A nanobody against a bulb-type lectin domain from Arabidopsis

The starting design was a nanobody that lay across a largely hydrophobic patch of its target, the bulb-type lectin domain of the Arabidopsis receptor-like kinase At1g61420.

Target: GITKESPLPIGQTLSSSNGFYELGFFNFNNSQNQYVGIWFKGIIPRVVVWVANREKPVTDSTANLAISNNGSLLLFNGKHGVAWSSGEALVSNGSRAELSDTGNLIVIDNFSGRTLWQSF

Starting nanobody: QVQLQESGGGLVQAGGSLRLSCAASGTTKRILLMGWYRQAPGKERELVAGIARNGVAKYADSVKGRFTISRDNAKNTVYLQMNSLKPEDTAVYYCAVYVDQGIFPGVASAYWGQGTQVTVSS

Predicted complex (target, then binder):
């Protein structure tokens, strides 16, 4: 999963445990614009079922998806700042993001195990 | 709007077979992927099988070798042949179709059927 110590950079993916879904960065039609999305693993051409930053693509090669200090999931576009956020999480003991076997991106409170946010 | 018509569910004895079908209508856009999910009472919905336009299929480990997914692109219809059924296969089965959005090629919108009950008696 994604933790405060383990962000997800361009070029890496997170797979669901059942191997059906991937989360990562992608582009369209040779565009330089990058998006974070969830797609079906191993299906070519790619079939994307969710896009985080639909309205604000990232262009910085150092972009990553990371857990913030307050526990929310953020998409950083390098020096251009935050391109997308899961919203306020407000946890004191941190959180993590996981890609479920149903293709749902879930932010989970490390202490309680409660779902703080989910993509679906 | 996209509409899904599911059929083929029912009650069957263990070891038996059922064939589910789901026809999609109400769109001229490409259906990039079609699939079947299931949900038993008290459990999370799980992917059973999915099939892309080019015929590449994927299966949950629990159904591999017993279930076969296929699709007819001309009719926008997906099928699930379920053989060697077990009581553990008892669930509501949902058809899902993933339709190309057009604005972002390869990005799909999901549409879901109403579900059909499959009950496997021992």
């Amino acid at each position: 999963g994604i933790t405060k110590e383990s962000p997800l950079p361009i070029g890496q993916t997170l797979s669901s445990s059942n191997g059906f879904y991937e989360l990562g960065f992608f582009n369209f039609n040779n565009s330089q614009n990058q998006y974070v999305g969830i797609w079906f693993k191993g299906i070519i051409p790619r079939v994307v079922v969710w896009v985080a930053n639909r309205e604000k693509p990232v262009t910085d090669s150092t972009a990553n998806l990371a857990i913030s200090n307050n526990g929310s999931l953020l998409l950083f576009n390098g020096k251009h700042g935050v391109a997308w956020s899961s919203g306020e999480a407000l946890v004191s003991n941190g959180s993590r993001a996981e890609l479920s076997d149903t293709g749902n991106l879930i932010v989970i409170d490390n202490f309680s195990g409660r779902t703080l946010w989910q993509s679906f | 709007q996209v509409q899904l018509q599911e059929s083929g569910g029912g009650l069957v004895q263990a070891g038996g077979s059922l064939r589910l079908s789901c026809a999609a209508s109400g769109t001229t856009k490409r259906i990039l992927l079609m699939g079947w999910y299931r949900q038993a009472p008290g459990k999370e919905r799980e992917l059973v099988a999915g099939i892309a336009r080019n015929g590449v299929a994927k299966y949950a480990d629990s159904v591999k070798g017993r279930f076969t997914i296929s699709r007819d692109n001309a009719k926008n219809t997906v099928y699930l042949q379920m053989n060697s059924l077990k009581p553990e296969d008892t669930a509501v089965y949902y058809c899902a179709v993933y339709v190309d959005q057009g604005i972002f090629p390869g990005v799909a919108s999901a549409y879901w059927g109403q579900g059909t009950q499959v009950t496997v008696s021992s």

Numbering runs sequentially along each chain, without an antibody scheme. The nanobody's CDR3 loop formed backbone hydrogen bonds with target V48 and reached F28, Y35 and R54. CDR1, CDR2 and the framework covered target F20, Y21, F40, I43 and V47. All structures and changes in binding described here were predicted, not measured. Each variant was compared with its parent sequence, the best design up to that point.

The first replacement was F104L, in CDR3, where the phenylalanine lay against target F28, Y35 and R54. Predicted affinity rose, and this became the parent sequence. Leucine kept the F28 and Y35 contacts, suggesting that an aliphatic side chain was enough for this aromatic surface, though the contacts did not explain the gain.

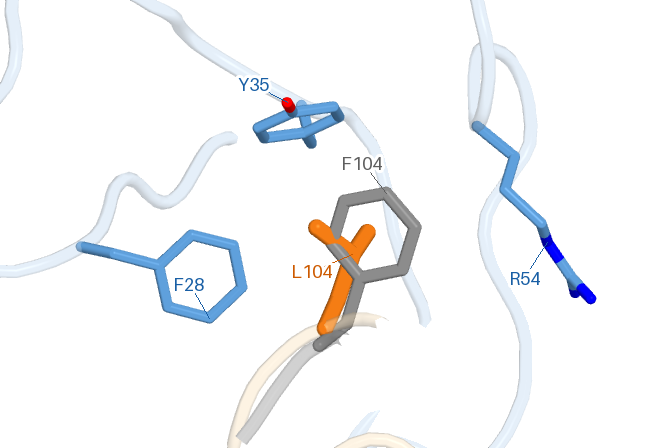
F104L beside target F28, Y35 and R54, with the old side chain gray, the new one orange and target residues blue. Throughout, dashed lines are the polar contacts of just the one model drawn; a bond that most other predictions lack is treated as absent in the text.

K58L+A108I changed a CDR2 lysine that touched target F20 and I43 and hydrogen-bonded to the K41 backbone, and a CDR3 alanine whose backbone paired with target V48. The variant scored far below its parent. No reliable binding pose emerged, leaving the cause unclear.

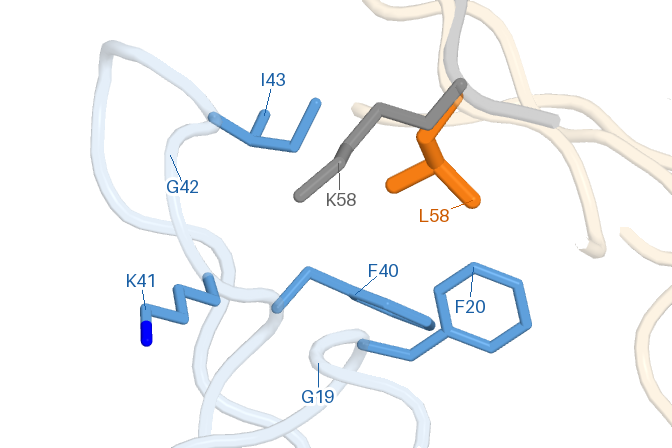
K58L and the target region around F20, K41 and I43.

L32N+L104V replaced a CDR1 leucine resting on target V47 and the leucine against F28 and Y35. Predicted affinity fell sharply. Asparagine still touched V47, but valine met only target R54, and binder G106 lost its backbone bond to V48. Valine may have been too short to reach the aromatic pair.

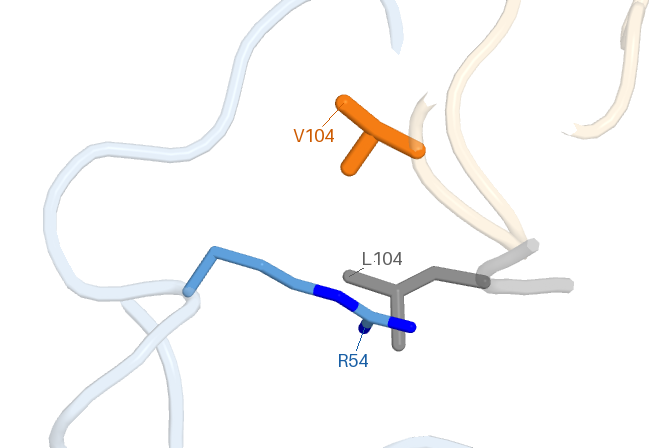
L104V near target R54, with the old binder overlaid on the new pose.

In A52V+Y59W+V107M, the two CDR2 residues had only grazed target I43 and F20, respectively, while the CDR3 valine sat against V48 and V51. The combination was predicted to impair binding severely. V52 gained contact with I43 as binder L33 lost it, and W59 stayed peripheral. M107 traded target V48 for R54, perhaps because it was too long for the valine's place.

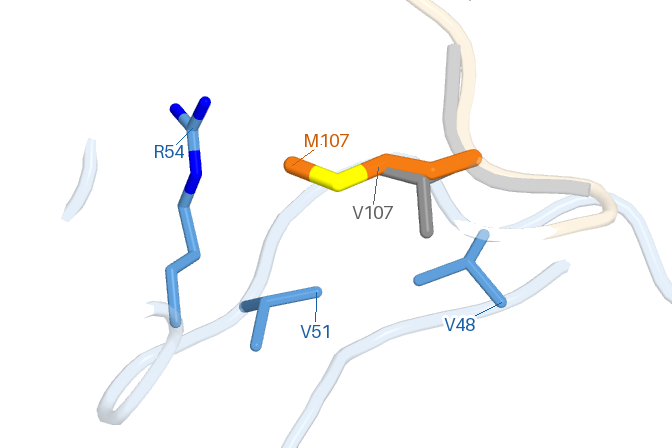
V107M among target V48, V51 and R54.

Next came N54S+Q101D+A108S. Binder N54 had hydrogen-bonded to the target's I44 backbone, Q101 had skimmed target R54, and A108 had paired with V48. This variant scored above the parent sequence and replaced it. S54 had no stable contact in this model, but D101 formed a salt bridge with target R54, and S108 added a second hydrogen bond to the V48 backbone. Either new polar interaction could have contributed.

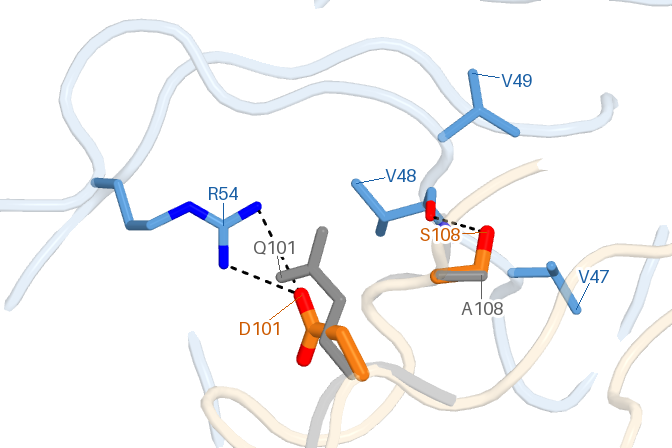
A108S and Q101D with target V47, V48, V49 and R54.

L33W+S108I altered that serine and a CDR1 leucine lying against target F40 and I43. It was predicted to diminish binding greatly. Tryptophan kept both contacts, while isoleucine touched V47 and V49 but gave up the extra hydrogen bond. Binder Y37, K58 and A60 lost interactions with target Y21, G19 and F20, as though the added bulk had lifted that edge away.

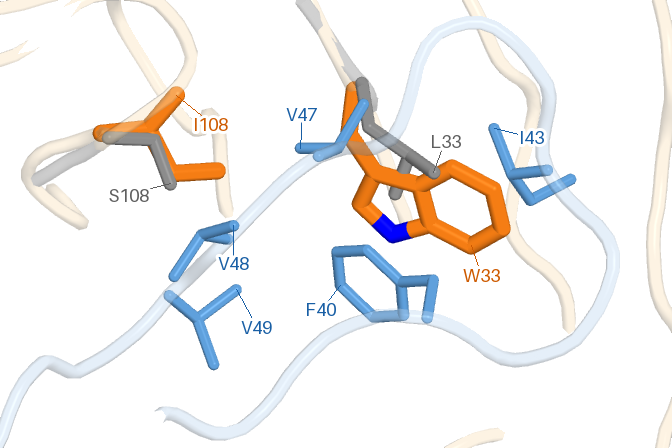
S108I and L33W with target F40, I43 and V47 to V49.

L32F+D101S+L104G changed the residues facing target V47, R54 and the F28/Y35 pair, respectively. Predicted affinity dropped steeply. Phenylalanine stayed on V47, but the salt bridge vanished and glycine hardly reached F28. Losing both a charge pair and hydrophobic cover probably outweighed anything the new ring offered.

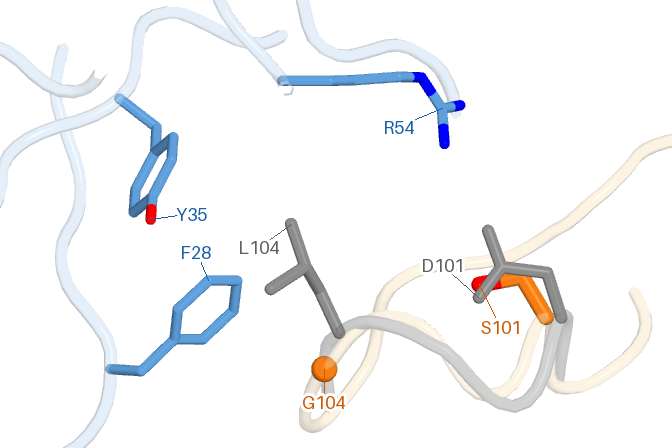
L104G and D101S near target F28, Y35 and R54.

L33V+V107Y shrank the residue against target F40 and I43 and enlarged the one against V48 and V51. It scored well below the parent sequence. V33 exchanged I43 for V47. Y107 spread over target V48 to V51 and hydrogen-bonded to R54, while binder D101 lost its salt bridge. The tyrosine may have displaced a more valuable partner for the arginine.

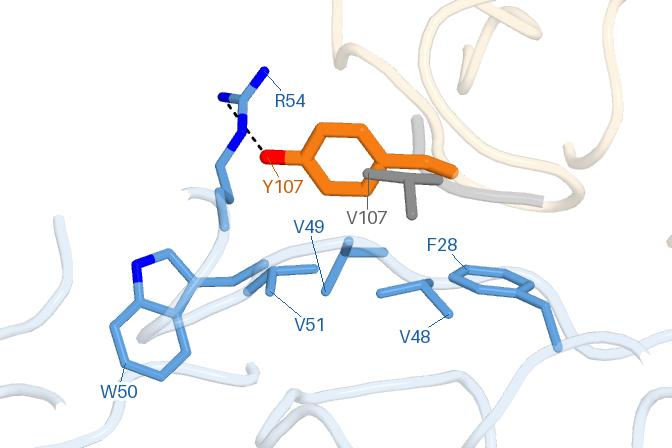
V107Y with target F28, V48 to V51 and R54.

P105I+V107L replaced the same valine and a CDR3 proline touching target F28. Predicted affinity fell a long way. I105 kept F28, and L107 added W50 to the valine's contacts. These contacts offered no explanation, though removing proline may have loosened the loop.

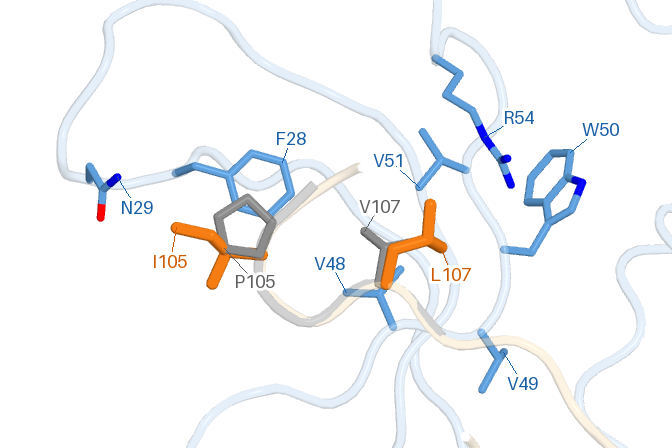
V107L and P105I with target F28, V48, W50, V51 and their neighbors.

L33H+K58G+S108G changed the leucine on target F40 and I43, the serine bonded to V48, and the lysine that touched F20 and I43 and bonded to the G19 and K41 backbones. This was predicted to impair binding heavily. The pose shifted, with H33 hydrogen-bonding to target Y21 and touching F40 and V49. Neither glycine made a firm contact, so two anchors had probably been lost at once.

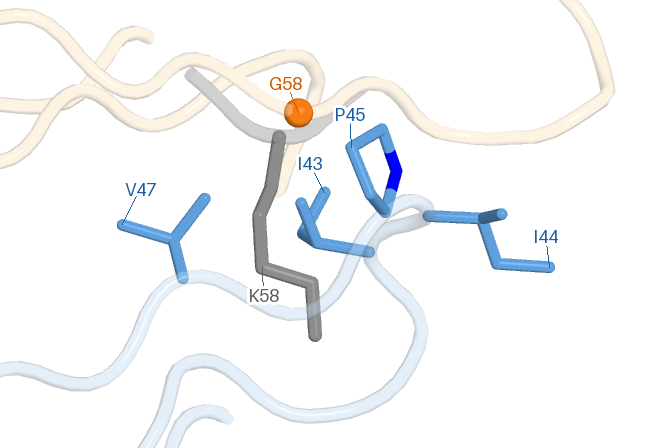
K58G near target I43, I44, P45 and V47, with the old binder overlaid on the new pose.

L32M+S108I changed the leucine against target V47 and the serine bonded to V48. The variant scored far below its parent and could not be placed reliably on the target. Isoleucine at 108 had now appeared in three poor variants, hinting that a bulky branched residue suited the backbone pairing badly, although it was never tested alone.

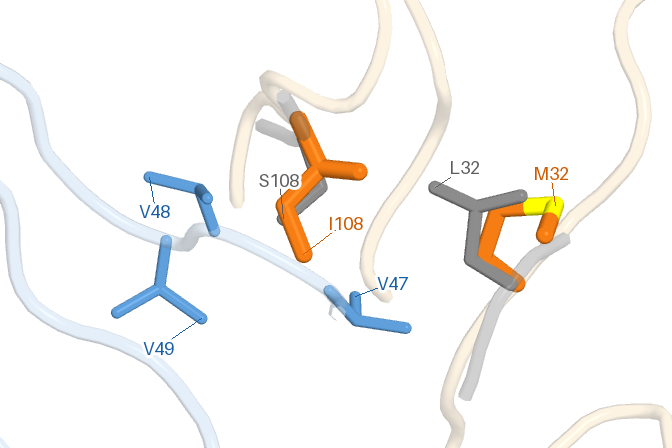
S108I and L32M beside target V47, V48 and V49.

K58M+S109Y replaced the lysine beside target G19, F20, K41 and I43, and a CDR3 serine with no lasting target contact. The pair was predicted to boost binding and was carried forward. Methionine gave up the lysine's hydrogen bonds but touched F20, F40 and I43, plausibly a better match for this nonpolar cluster. Y109 made no stable contact, though an indirect contribution remained possible.

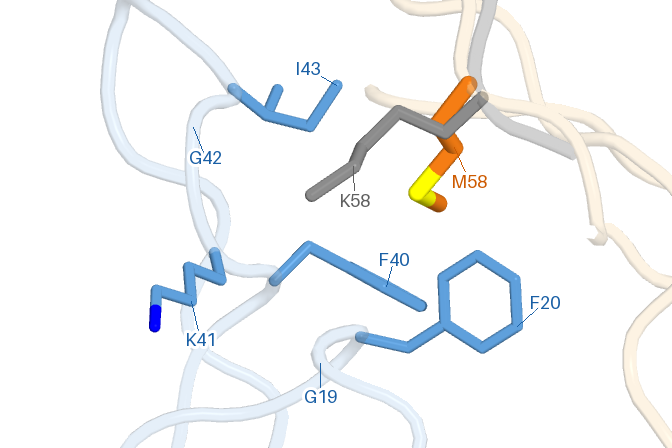
K58M among target G19, F20 and F40 to I43.

In A52W+I103D+P105T, the alanine had brushed target I43, the CDR3 isoleucine had brushed R54, and the proline had rested on F28. Predicted affinity fell drastically. With no dependable pose, crowding by tryptophan or a change in loop shape could only be guessed at.

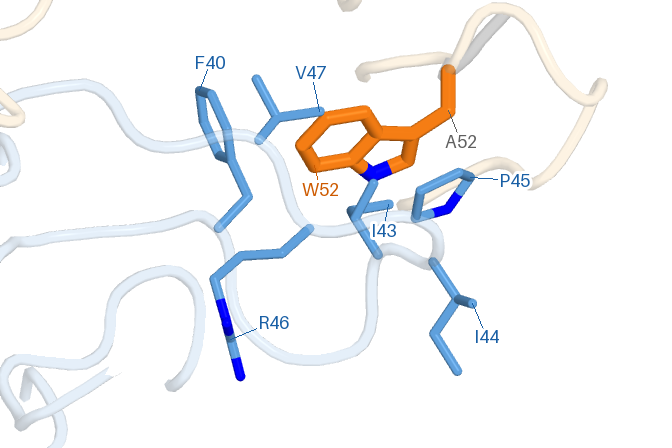
A52W near target F40 and I43 to V47, with the variant overlaid on the earlier pose.

L33D+I103V+P105T changed the same two CDR3 residues, plus the leucine now contacting target F40, I43 and V47. It was predicted to diminish binding severely. The pose was again uncertain. Burying a charge among three hydrophobic residues would likely be costly, but the shared P105T was also a suspect.

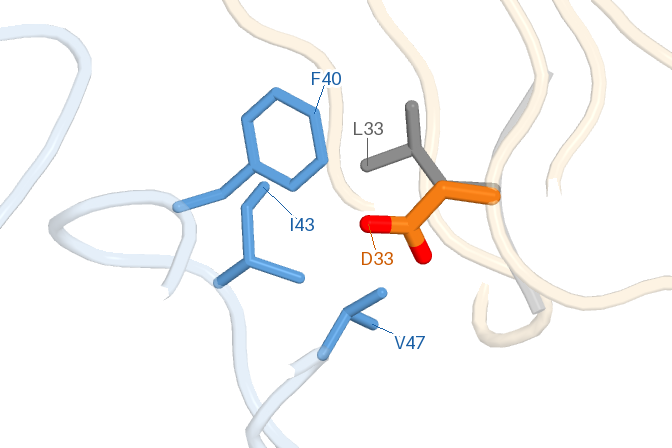
L33D near target F40, I43 and V47, with the variant overlaid on the earlier pose.

V107L+Y109F changed the valine against target V48 and V51 and the tyrosine outside the interface. This variant scored below the parent sequence. Leucine kept both contacts and added target R54, while phenylalanine stayed clear of the target. As with the other enlargements at 107, more contacts brought no predicted benefit, perhaps because space was tight.

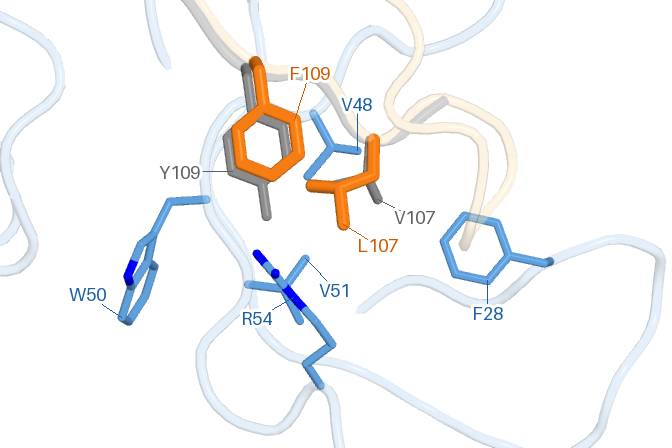
V107L and Y109F, with target F28, V48, W50, V51 and R54.

The best design was therefore the K58M+S109Y variant, carrying N54S+K58M+Q101D+F104L+A108S+S109Y in all. It scored far above the start and had a confidently predicted interface, in which binder S54 did hydrogen-bond to the target's I44 backbone and L104 also reached target R54.

Final nanobody: QVQLQESGGGLVQAGGSLRLSCAASGTTKRILLMGWYRQAPGKERELVAGIARSGVAMYADSVKGRFTISRDNAKNTVYLQMNSLKPEDTAVYYCAVYVDDGILPGVSYAYWGQGTQVTVSS

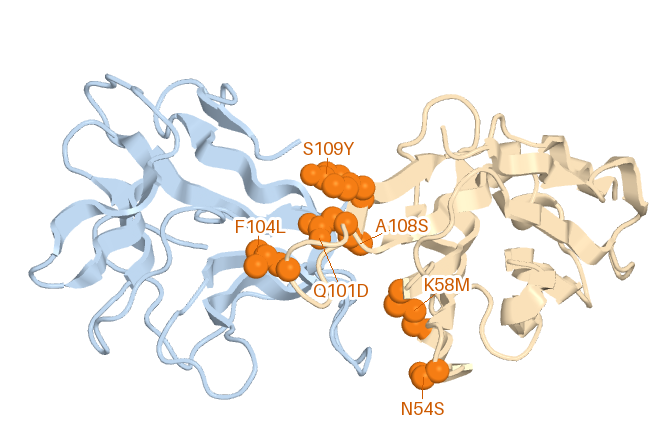
The final complex, with the target pale blue, the binder pale orange and side chains that differ from the start as orange spheres.

For this target, the predictions favored medium-sized hydrophobic side chains on the binder: leucines at 32 and 33 over target V47, F40 and I43, methionine at 58 among F20, F40 and I43, and leucine at 104 against F28 and Y35. In CDR3 they favored an aspartate at 101 for target R54, proline at 105, a compact valine at 107, and a small hydrogen-bonding serine at 108, which joined G106 in holding the V48 backbone. Binder Y37, L47, A60 and Y98 supported the interface but were never varied.

The predictions argued against enlarging 107 or 108, shrinking 104 below leucine, stripping the side chain from 58, or replacing L32, L33 or P105. Only F104L was tested alone, so the other preferences are inferences from combined replacements.